Nanobody mutations at the surface of enhancer of rudimentary

The nanobody covers a patch of helices and their connecting loop on enhancer of rudimentary (Erh) from Anaeramoeba flamelloides, where aromatic and aliphatic side chains lie beside charged ones. All structures and binding outcomes here are computed predictions, not laboratory measurements.

Target sequence: MSKREKHTILLLQISENRSSRTYYDYPTVTAAMNGICSIFEQKLREHTKNRNVEYDTEDINYFLDNITDISCLVLDFETNQYSPRSRNWIKERLKKHLIKISRRNENY

Starting nanobody, numbered sequentially rather than by an antibody scheme: EVQLVESGGGLVQPGRSLTLSCAASGFTSNFPSAGWYRQAPGKQRELVAAILFKNTNDADSVKGRFTISRDNAKNSIYLQMNSLRPEDTALYYCAAQSFRGPFDYWGQGTQVTVSS

Structure prediction before any mutation:
């Protein structure tokens, strides 16, 4: 089988207000992790006038733990069905993702 | 119960410095967002400086003179005020939020008076 990436739907409710419910779809799990980082970074940029924002893994984990509801649906190619993934699964994948990005950015 | 207690206000001469402190208690974990507001007589309360995680924002009227900081180990927020002017005279409030909206918790305020 090809090296196809898994389509991923991020389900998100930022606040207790139901109107804050939304979803994002991504072609891959990796793209979804980038998407989560972008959501967090945008919130930081709205708070500060600087385009350069700082955060570490502990900060984004705090953000994820304080979201009212977060999960994602990851396509299983064998069954052609979406498998639900919890907040904890997202946190573990994001941790691995951030480590991987850190290594790629060593020369930047 | 969550409480914010400001301290460090007082009477100071123009051009001097003052450090305000805000001790937070009753939180089960560090709060990501905090800020300092001030209210002068006859004016609306205005944001002076705010901090979200490691990122700060300050009002144009105090830019370069005031600095917000946080010590998570002491669960405390600080406002360093340099080059004080009579226009900085106000009641200064500490505020914090647990994540889910505007600032949820407020202190009672500490008075700063800048006068000759």
């Amino acid at each position: 089988m090809s090296k196809r990436e898994k389509h991923t739907i991020l389900l998100l409710q930022i606040s207790e207000n139901r109107s804050s419910r939304t979803y994002y779809d991504y072609p891959t799990v990796t793209a979804a992790m980038n998407g989560i980082c972008s959501i967090f970074e945008q919130k930081l940029r709205e708070h500060t006038k600087n385009r350069n924002v700082e955060y570490d893994t502990e900060d984004i984990n705090y953000f994820l733990d304080n979201i009212t509801d977060i999960s994602c649906l990851v396509l299983d190619f064998e069954t052609n069905q979406y498998s639900p993934r919890s907040r904890n699964w997202i946190k573990e994948r994001l941790k691995k993702h951030l480590i991987k990005i850190s290594r790629r950015n060593e020369n930047y | 119960e969550v409480q914010l207690v400001e301290s460090g206000g007082g009477l100071v001469q123009p051009g001097r410095s003052l450090t305000l402190s805000c001790a937070a208690s009753g939180f089960t974990s560090n709060f990501p967002s905090a800020g300092w507001y001030r209210q002068a007589p006859g004016k609306q309360r205005e944001l002076v400086a705010a901090i979200l995680f490691k990122n700060t924002n300050d009002a144009d009227s105090v830019k370069g003179r005031f600095t917000i900081s946080r010590d998570n180990a002491k669960n405390s927020i600080y406002l360093q005020m340099n080059s004080l002017r009579p226009e900085d005279t106000a009641l200064y409030y500490c505020a914090a939020q647990s994540f889910r909206g505007p600032f949820d918790y407020w202190g009672q305020g500490t008075q700063v008076t800048v006068s000759s």

The first mutant carries p.Phe53Leu in the binder's CDR2 loop, where phenylalanine rests against target Phe40, Leu44, Asp59 and Tyr62. It ranks far lower than the starting sequence, which remains the working design. No reliable binding pose emerges, suggesting that leucine cannot replace the ring in these surroundings.

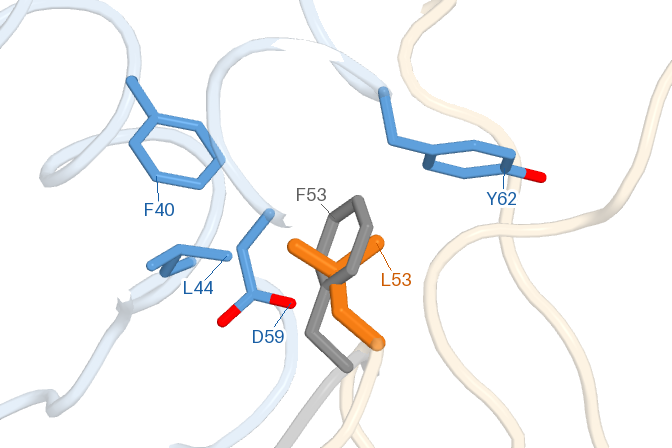
Binder p.Phe53Leu beside target Phe40, Leu44, Asp59 and Tyr62, with the old side chain gray, the new one orange and target residues blue. Throughout, dashed lines are the polar contacts of just the one model drawn; some don't hold up in repeat predictions, and the text doesn't count them.

With p.Phe53Lys, the same ring gives way to a flexible, positively charged chain. This mutant also ranks far lower and cannot be placed with confidence. Burying a charge among the target's hydrophobic residues is probably costly.

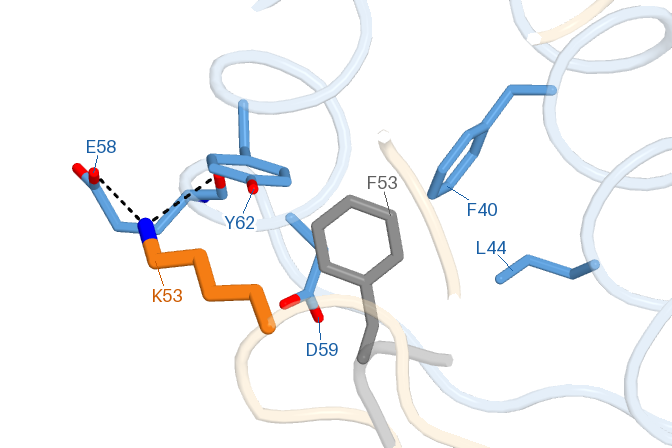
Binder p.Phe53Lys beside target Phe40, Leu44, Glu58, Asp59 and Tyr62.

Next, p.Phe53Asn is paired with p.Phe99Trp in CDR3, where the original phenylalanine touches target Tyr62, Phe63 and Asn66. The pair ranks far lower. Its pose is uncertain, and either altered aromatic contact could be responsible.

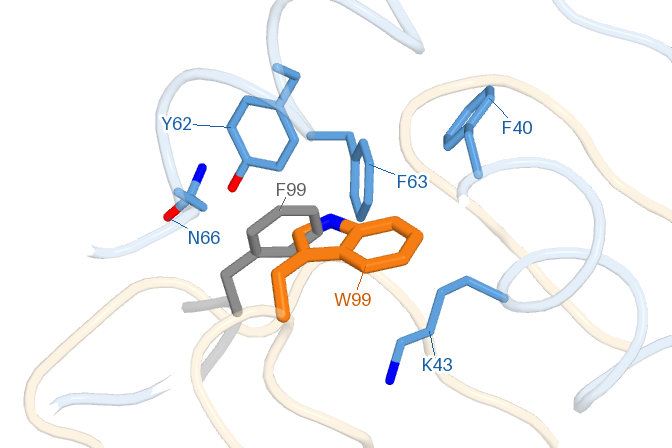
Binder p.Phe99Trp near target Phe40, Lys43, Tyr62, Phe63 and Asn66.

In CDR2, p.Leu52Val comes with p.Asp58Tyr. Binder Leu52 lies against target Leu44 and His47, hydrogen bonding to the latter through its backbone, while binder Asp58 grazes target Lys49. The result ranks far lower than the working design, with no dependable structure to show why.

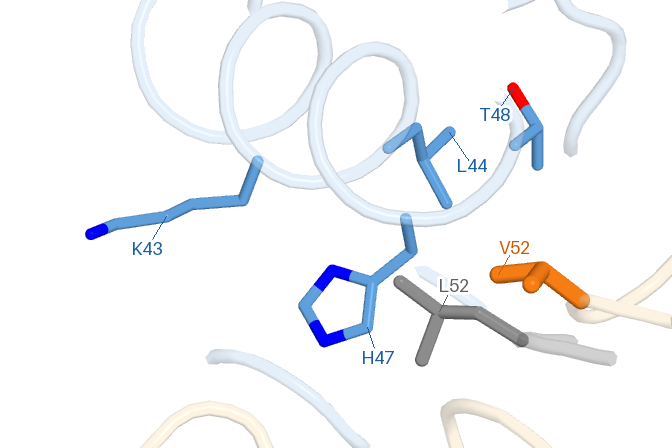
Binder p.Leu52Val near target Lys43, Leu44, His47 and Thr48.

Another mutant combines p.Phe53Leu at the hydrophobic patch with p.Thr56Ile, at a CDR2 residue whose backbone bonds to target Thr48. It ranks far lower and has no settled pose. The leucine alone produces such a drop, so the isoleucine's effect is unknown.

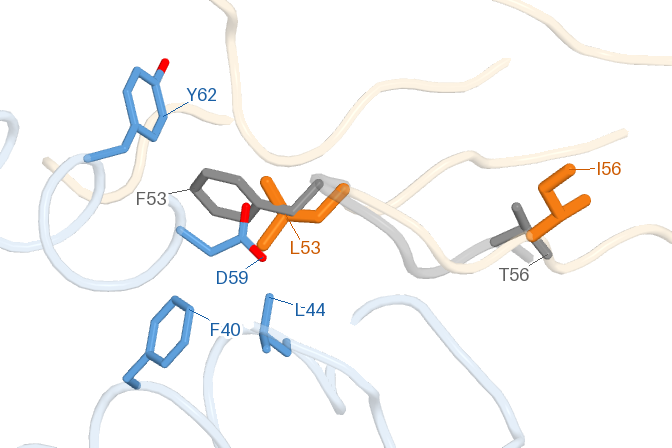
Binder p.Phe53Leu and p.Thr56Ile with target Phe40, Leu44, Asp59 and Tyr62.

In CDR1, p.Asn30Asp puts a negative charge on a residue whose backbone bonds to target Tyr62. This mutant ranks lower. No trustworthy pose results, and the original contact offers little explanation, since aspartate has the same backbone.

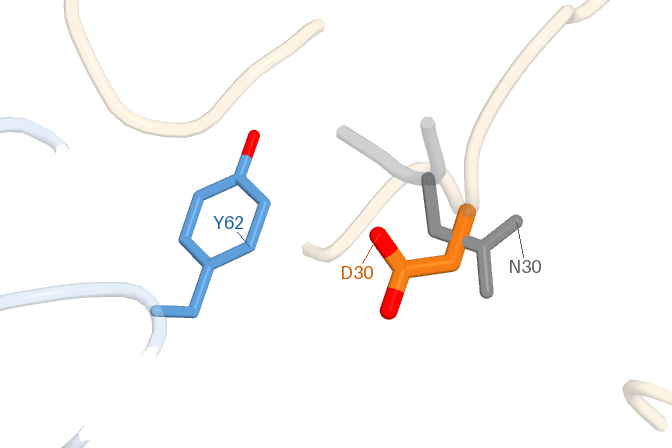
Binder p.Asn30Asp beside target Tyr62.

The mutations p.Asn55Val and p.Arg100Phe replace polar side chains with hydrophobic ones. Binder Asn55 touches target Thr48 and Val53 and bonds to the Glu54 backbone, while binder Arg100 bonds to the backbone of target Asn66. Together they rank lower. The pose is unresolved, perhaps because neither new side chain can form hydrogen bonds.

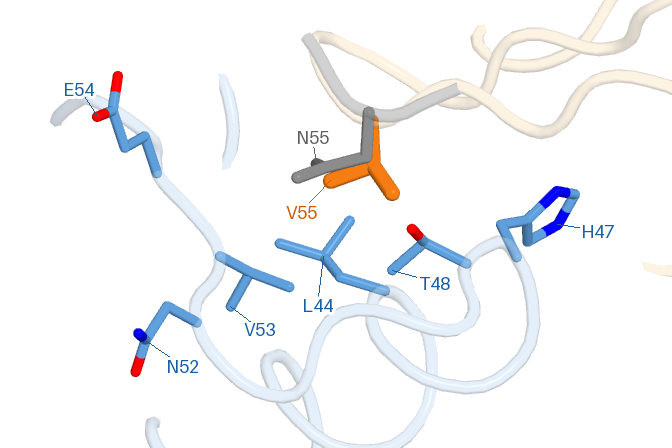
Binder p.Asn55Val near target Thr48, Asn52, Val53 and Glu54.

The next mutant joins p.Ser29Glu, at a CDR1 residue that brushes target Tyr62, with p.Phe99Ile, at the ring contacting target Tyr62, Phe63 and Asn66. Its rank is essentially unchanged. Binder Glu29 makes no lasting contact, Ile99 keeps the aromatic partners, and Thr56 loses its bond to target Thr48. An aliphatic side chain may therefore suffice at position 99.

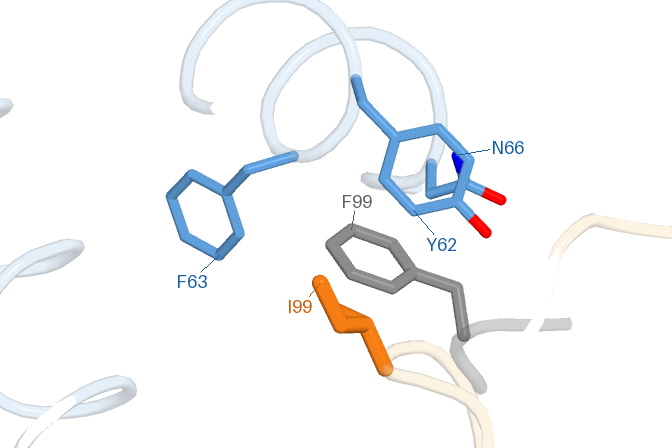
Binder p.Phe99Ile beside target Tyr62, Phe63 and Asn66.

With p.Ile51Leu, the change falls on a CDR2 residue that only skims target His47. The mutant ranks about level with the working design and is not kept. Binder Leu51 has no steady target contact, consistent with a peripheral role, although binder Asn30 loses its bond to target Tyr62.

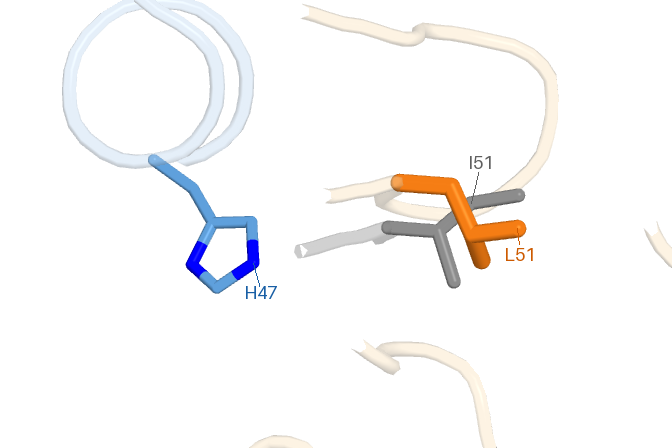
Binder p.Ile51Leu beside target His47.

Combining p.Asn30Asp and p.Phe53Leu alters binder residues that both contact target Tyr62. The combination ranks far lower. It lacks a credible pose, so neither mutation appears to compensate for the other here.

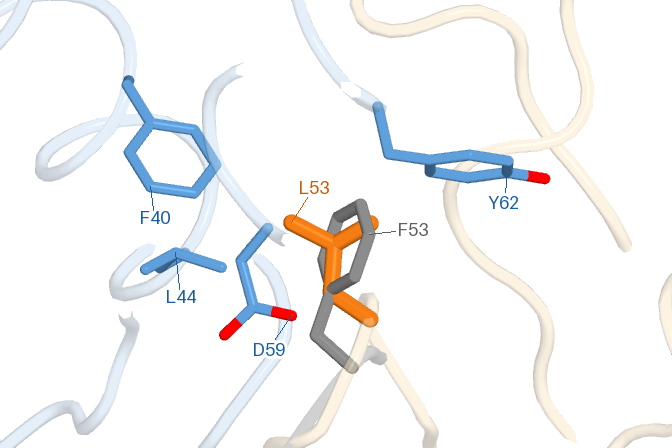
Binder p.Phe53Leu among target Phe40, Leu44, Asp59 and Tyr62.

In CDR3, p.Arg100Asn accompanies p.Pro102Asp. The arginine bonds to the backbone of target Asn66, while the proline has no consistent partner. This mutant ranks higher and becomes the working design. Binder Asn100 keeps the Asn66 bond, adds one to the backbone of target Ile14, and rests against Ile14 and Ser15. Binder Asp102 meets target Ser15 and Glu16, bonding to the Glu16 backbone despite the nearby like charge. Short polar side chains seem suited to this loop's backbone, though the gain cannot be assigned to either mutation alone.

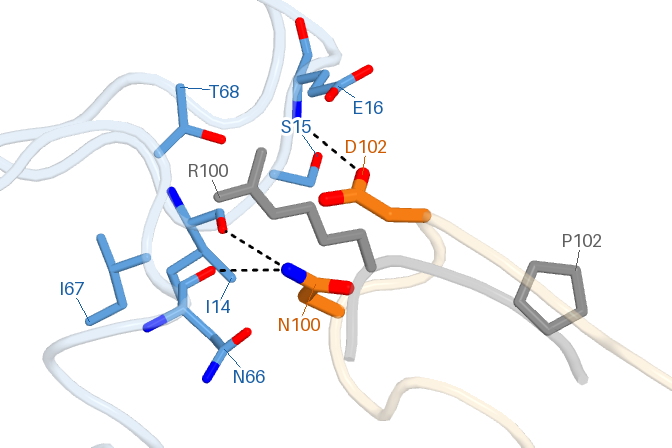
Binder p.Arg100Asn and p.Pro102Asp with target Ile14, Ser15, Glu16 and Asn66.

On this background, p.Phe53His changes the ring lying against target Phe40, Leu44, Asp59 and Tyr62. The mutant ranks far lower. No convincing pose is found, and histidine is probably too polar for the patch.

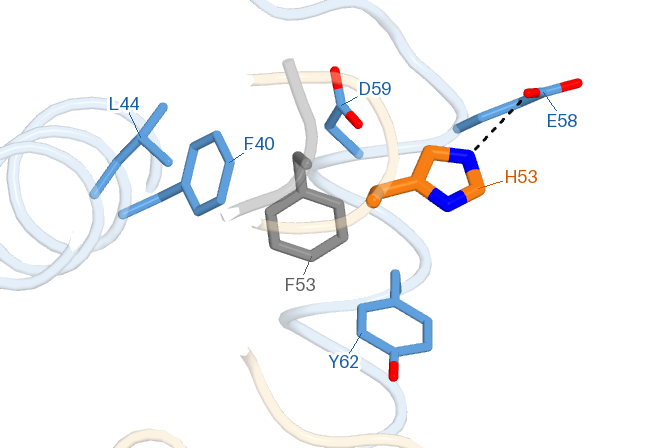
Binder p.Phe53His beside target Phe40, Leu44, Glu58, Asp59 and Tyr62.

The adjacent mutations p.Leu52Ala and p.Phe53Leu shrink both the side chain touching target Leu44 and His47 and the ring in the hydrophobic patch. The pair ranks higher, and both are carried forward. Binder Ala52 only grazes the target, while Leu53 retains target Phe40, Asp59 and Tyr62 but not Leu44. Elsewhere, binder Ser33 now meets target His47, and binder Asn57 bonds to the backbone of target Lys49 and touches Asn50. Less bulk may let the loops settle differently. Leucine's earlier results suggest that it depends on Ala52, the new CDR3 residues or both.

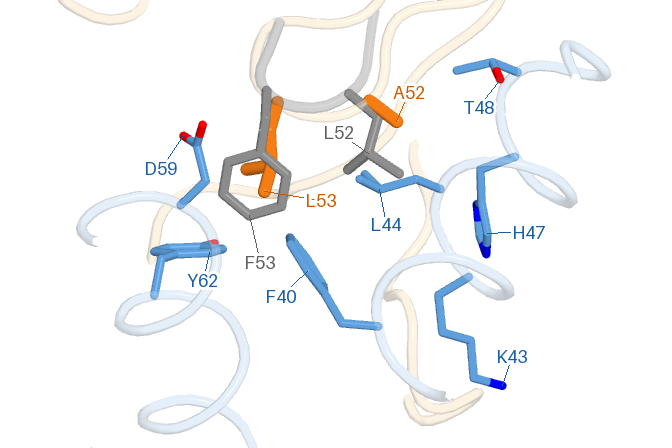
Binder p.Leu52Ala and p.Phe53Leu with target Phe40, Leu44, His47, Asp59 and Tyr62.

The mutation p.Asn30Asp is now applied to this working design, where the asparagine's backbone still bonds to target Tyr62. It ranks higher and is kept. Aspartate makes the same bond, so the contacts do not explain the gain. Its opposite effect in the starting sequence points to a dependence on the intervening mutations.

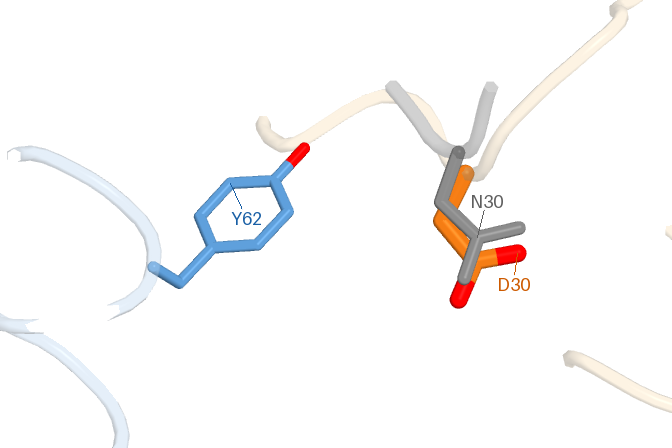
Binder p.Asn30Asp next to target Tyr62.

Next come p.Asn57Asp and p.Asn100Arg. Binder Asn57 bonds to the backbones of target Thr48 and Lys49 and touches Asn50, while binder Asn100 touches target Ile14 and Ser15 and bonds to Asn66. This mutant ranks far lower. The pose shifts, leaving Asp57 with only glancing contacts and Arg100 against target Asn66. Binder Pro32 leaves target Tyr62, binder Ser33 moves from target His47 to Lys43 and Leu44, and binder Tyr37 bonds to His47 instead. Aspartate's side chain cannot donate hydrogen bonds as asparagine's does, which may matter, but the arginine could also contribute.

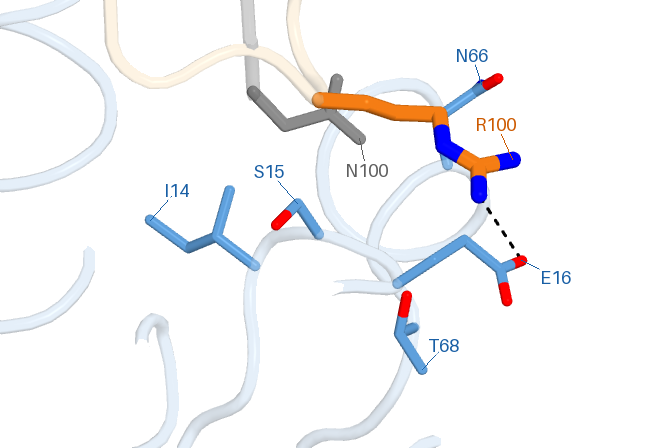
Binder p.Asn100Arg near target Ile14, Ser15, Glu16, Asn66 and Thr68.

Another mutant pairs the same p.Asn100Arg with p.Pro32Phe, at the CDR1 proline resting on target Tyr62. It too ranks far lower. Binder Phe32 reaches target Phe40, Lys43, Leu44 and Phe63. Binder Arg100 keeps the Asn66 bond, touches target Ile67 and forms a salt bridge with Glu16, but gives up Ile14 and Ser15. Among other rearrangements, binder Lys54 loses target Glu54 and binder Asn57 loses its bond to target Lys49. The new contacts apparently fail to repay the disturbance.

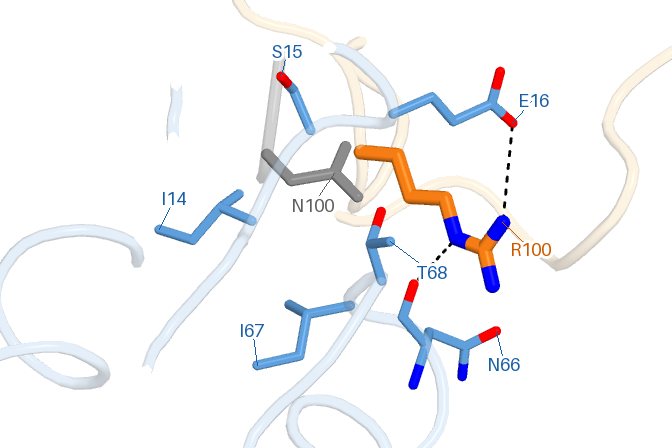
Binder p.Asn100Arg near target Ile14, Ser15, Glu16, Asn66 and Ile67.

The best design overall carries p.Asn30Asp, p.Leu52Ala, p.Phe53Leu, p.Arg100Asn and p.Pro102Asp. It ranks far higher than the start, and its interface is predicted with confidence.

Final sequence: EVQLVESGGGLVQPGRSLTLSCAASGFTSDFPSAGWYRQAPGKQRELVAAIALKNTNDADSVKGRFTISRDNAKNSIYLQMNSLRPEDTALYYCAAQSFNGDFDYWGQGTQVTVSS

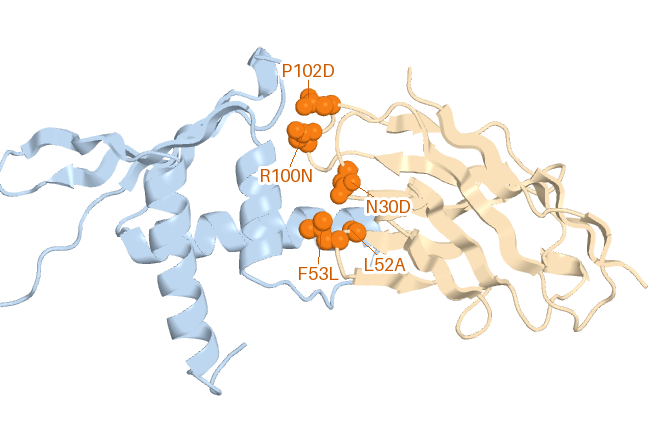
The final complex, with the target pale blue, the binder pale orange and side chains that differ from the start as orange spheres.

For this target, the predictions favor a hydrophobic side chain at binder position 53, facing target Phe40 and Tyr62: phenylalanine beside Leu52, or leucine beside Ala52 with the revised CDR3. They also favor hydrophobic contact from binder position 99 to target Phe63, where isoleucine appears tolerated in the starting background. Around this core, the modelled interface uses binder Asn55, Asn57, Asn100 and Asp102 to hydrogen bond with the target's backbone, and binder Lys54 to pair with target Asp56 and Asp59. In CDR1, Ser33 holds target His47, while Pro32 and Asp30 meet target Tyr62, the aspartate being favored only after the CDR2 and CDR3 changes.

The predictions disfavor polar or charged residues at binder position 53. On the evidence of paired mutations only, they also argue against phenylalanine at 32, aspartate at 57, a return to arginine at 100, and hydrophobic replacements at 55 and 100 together.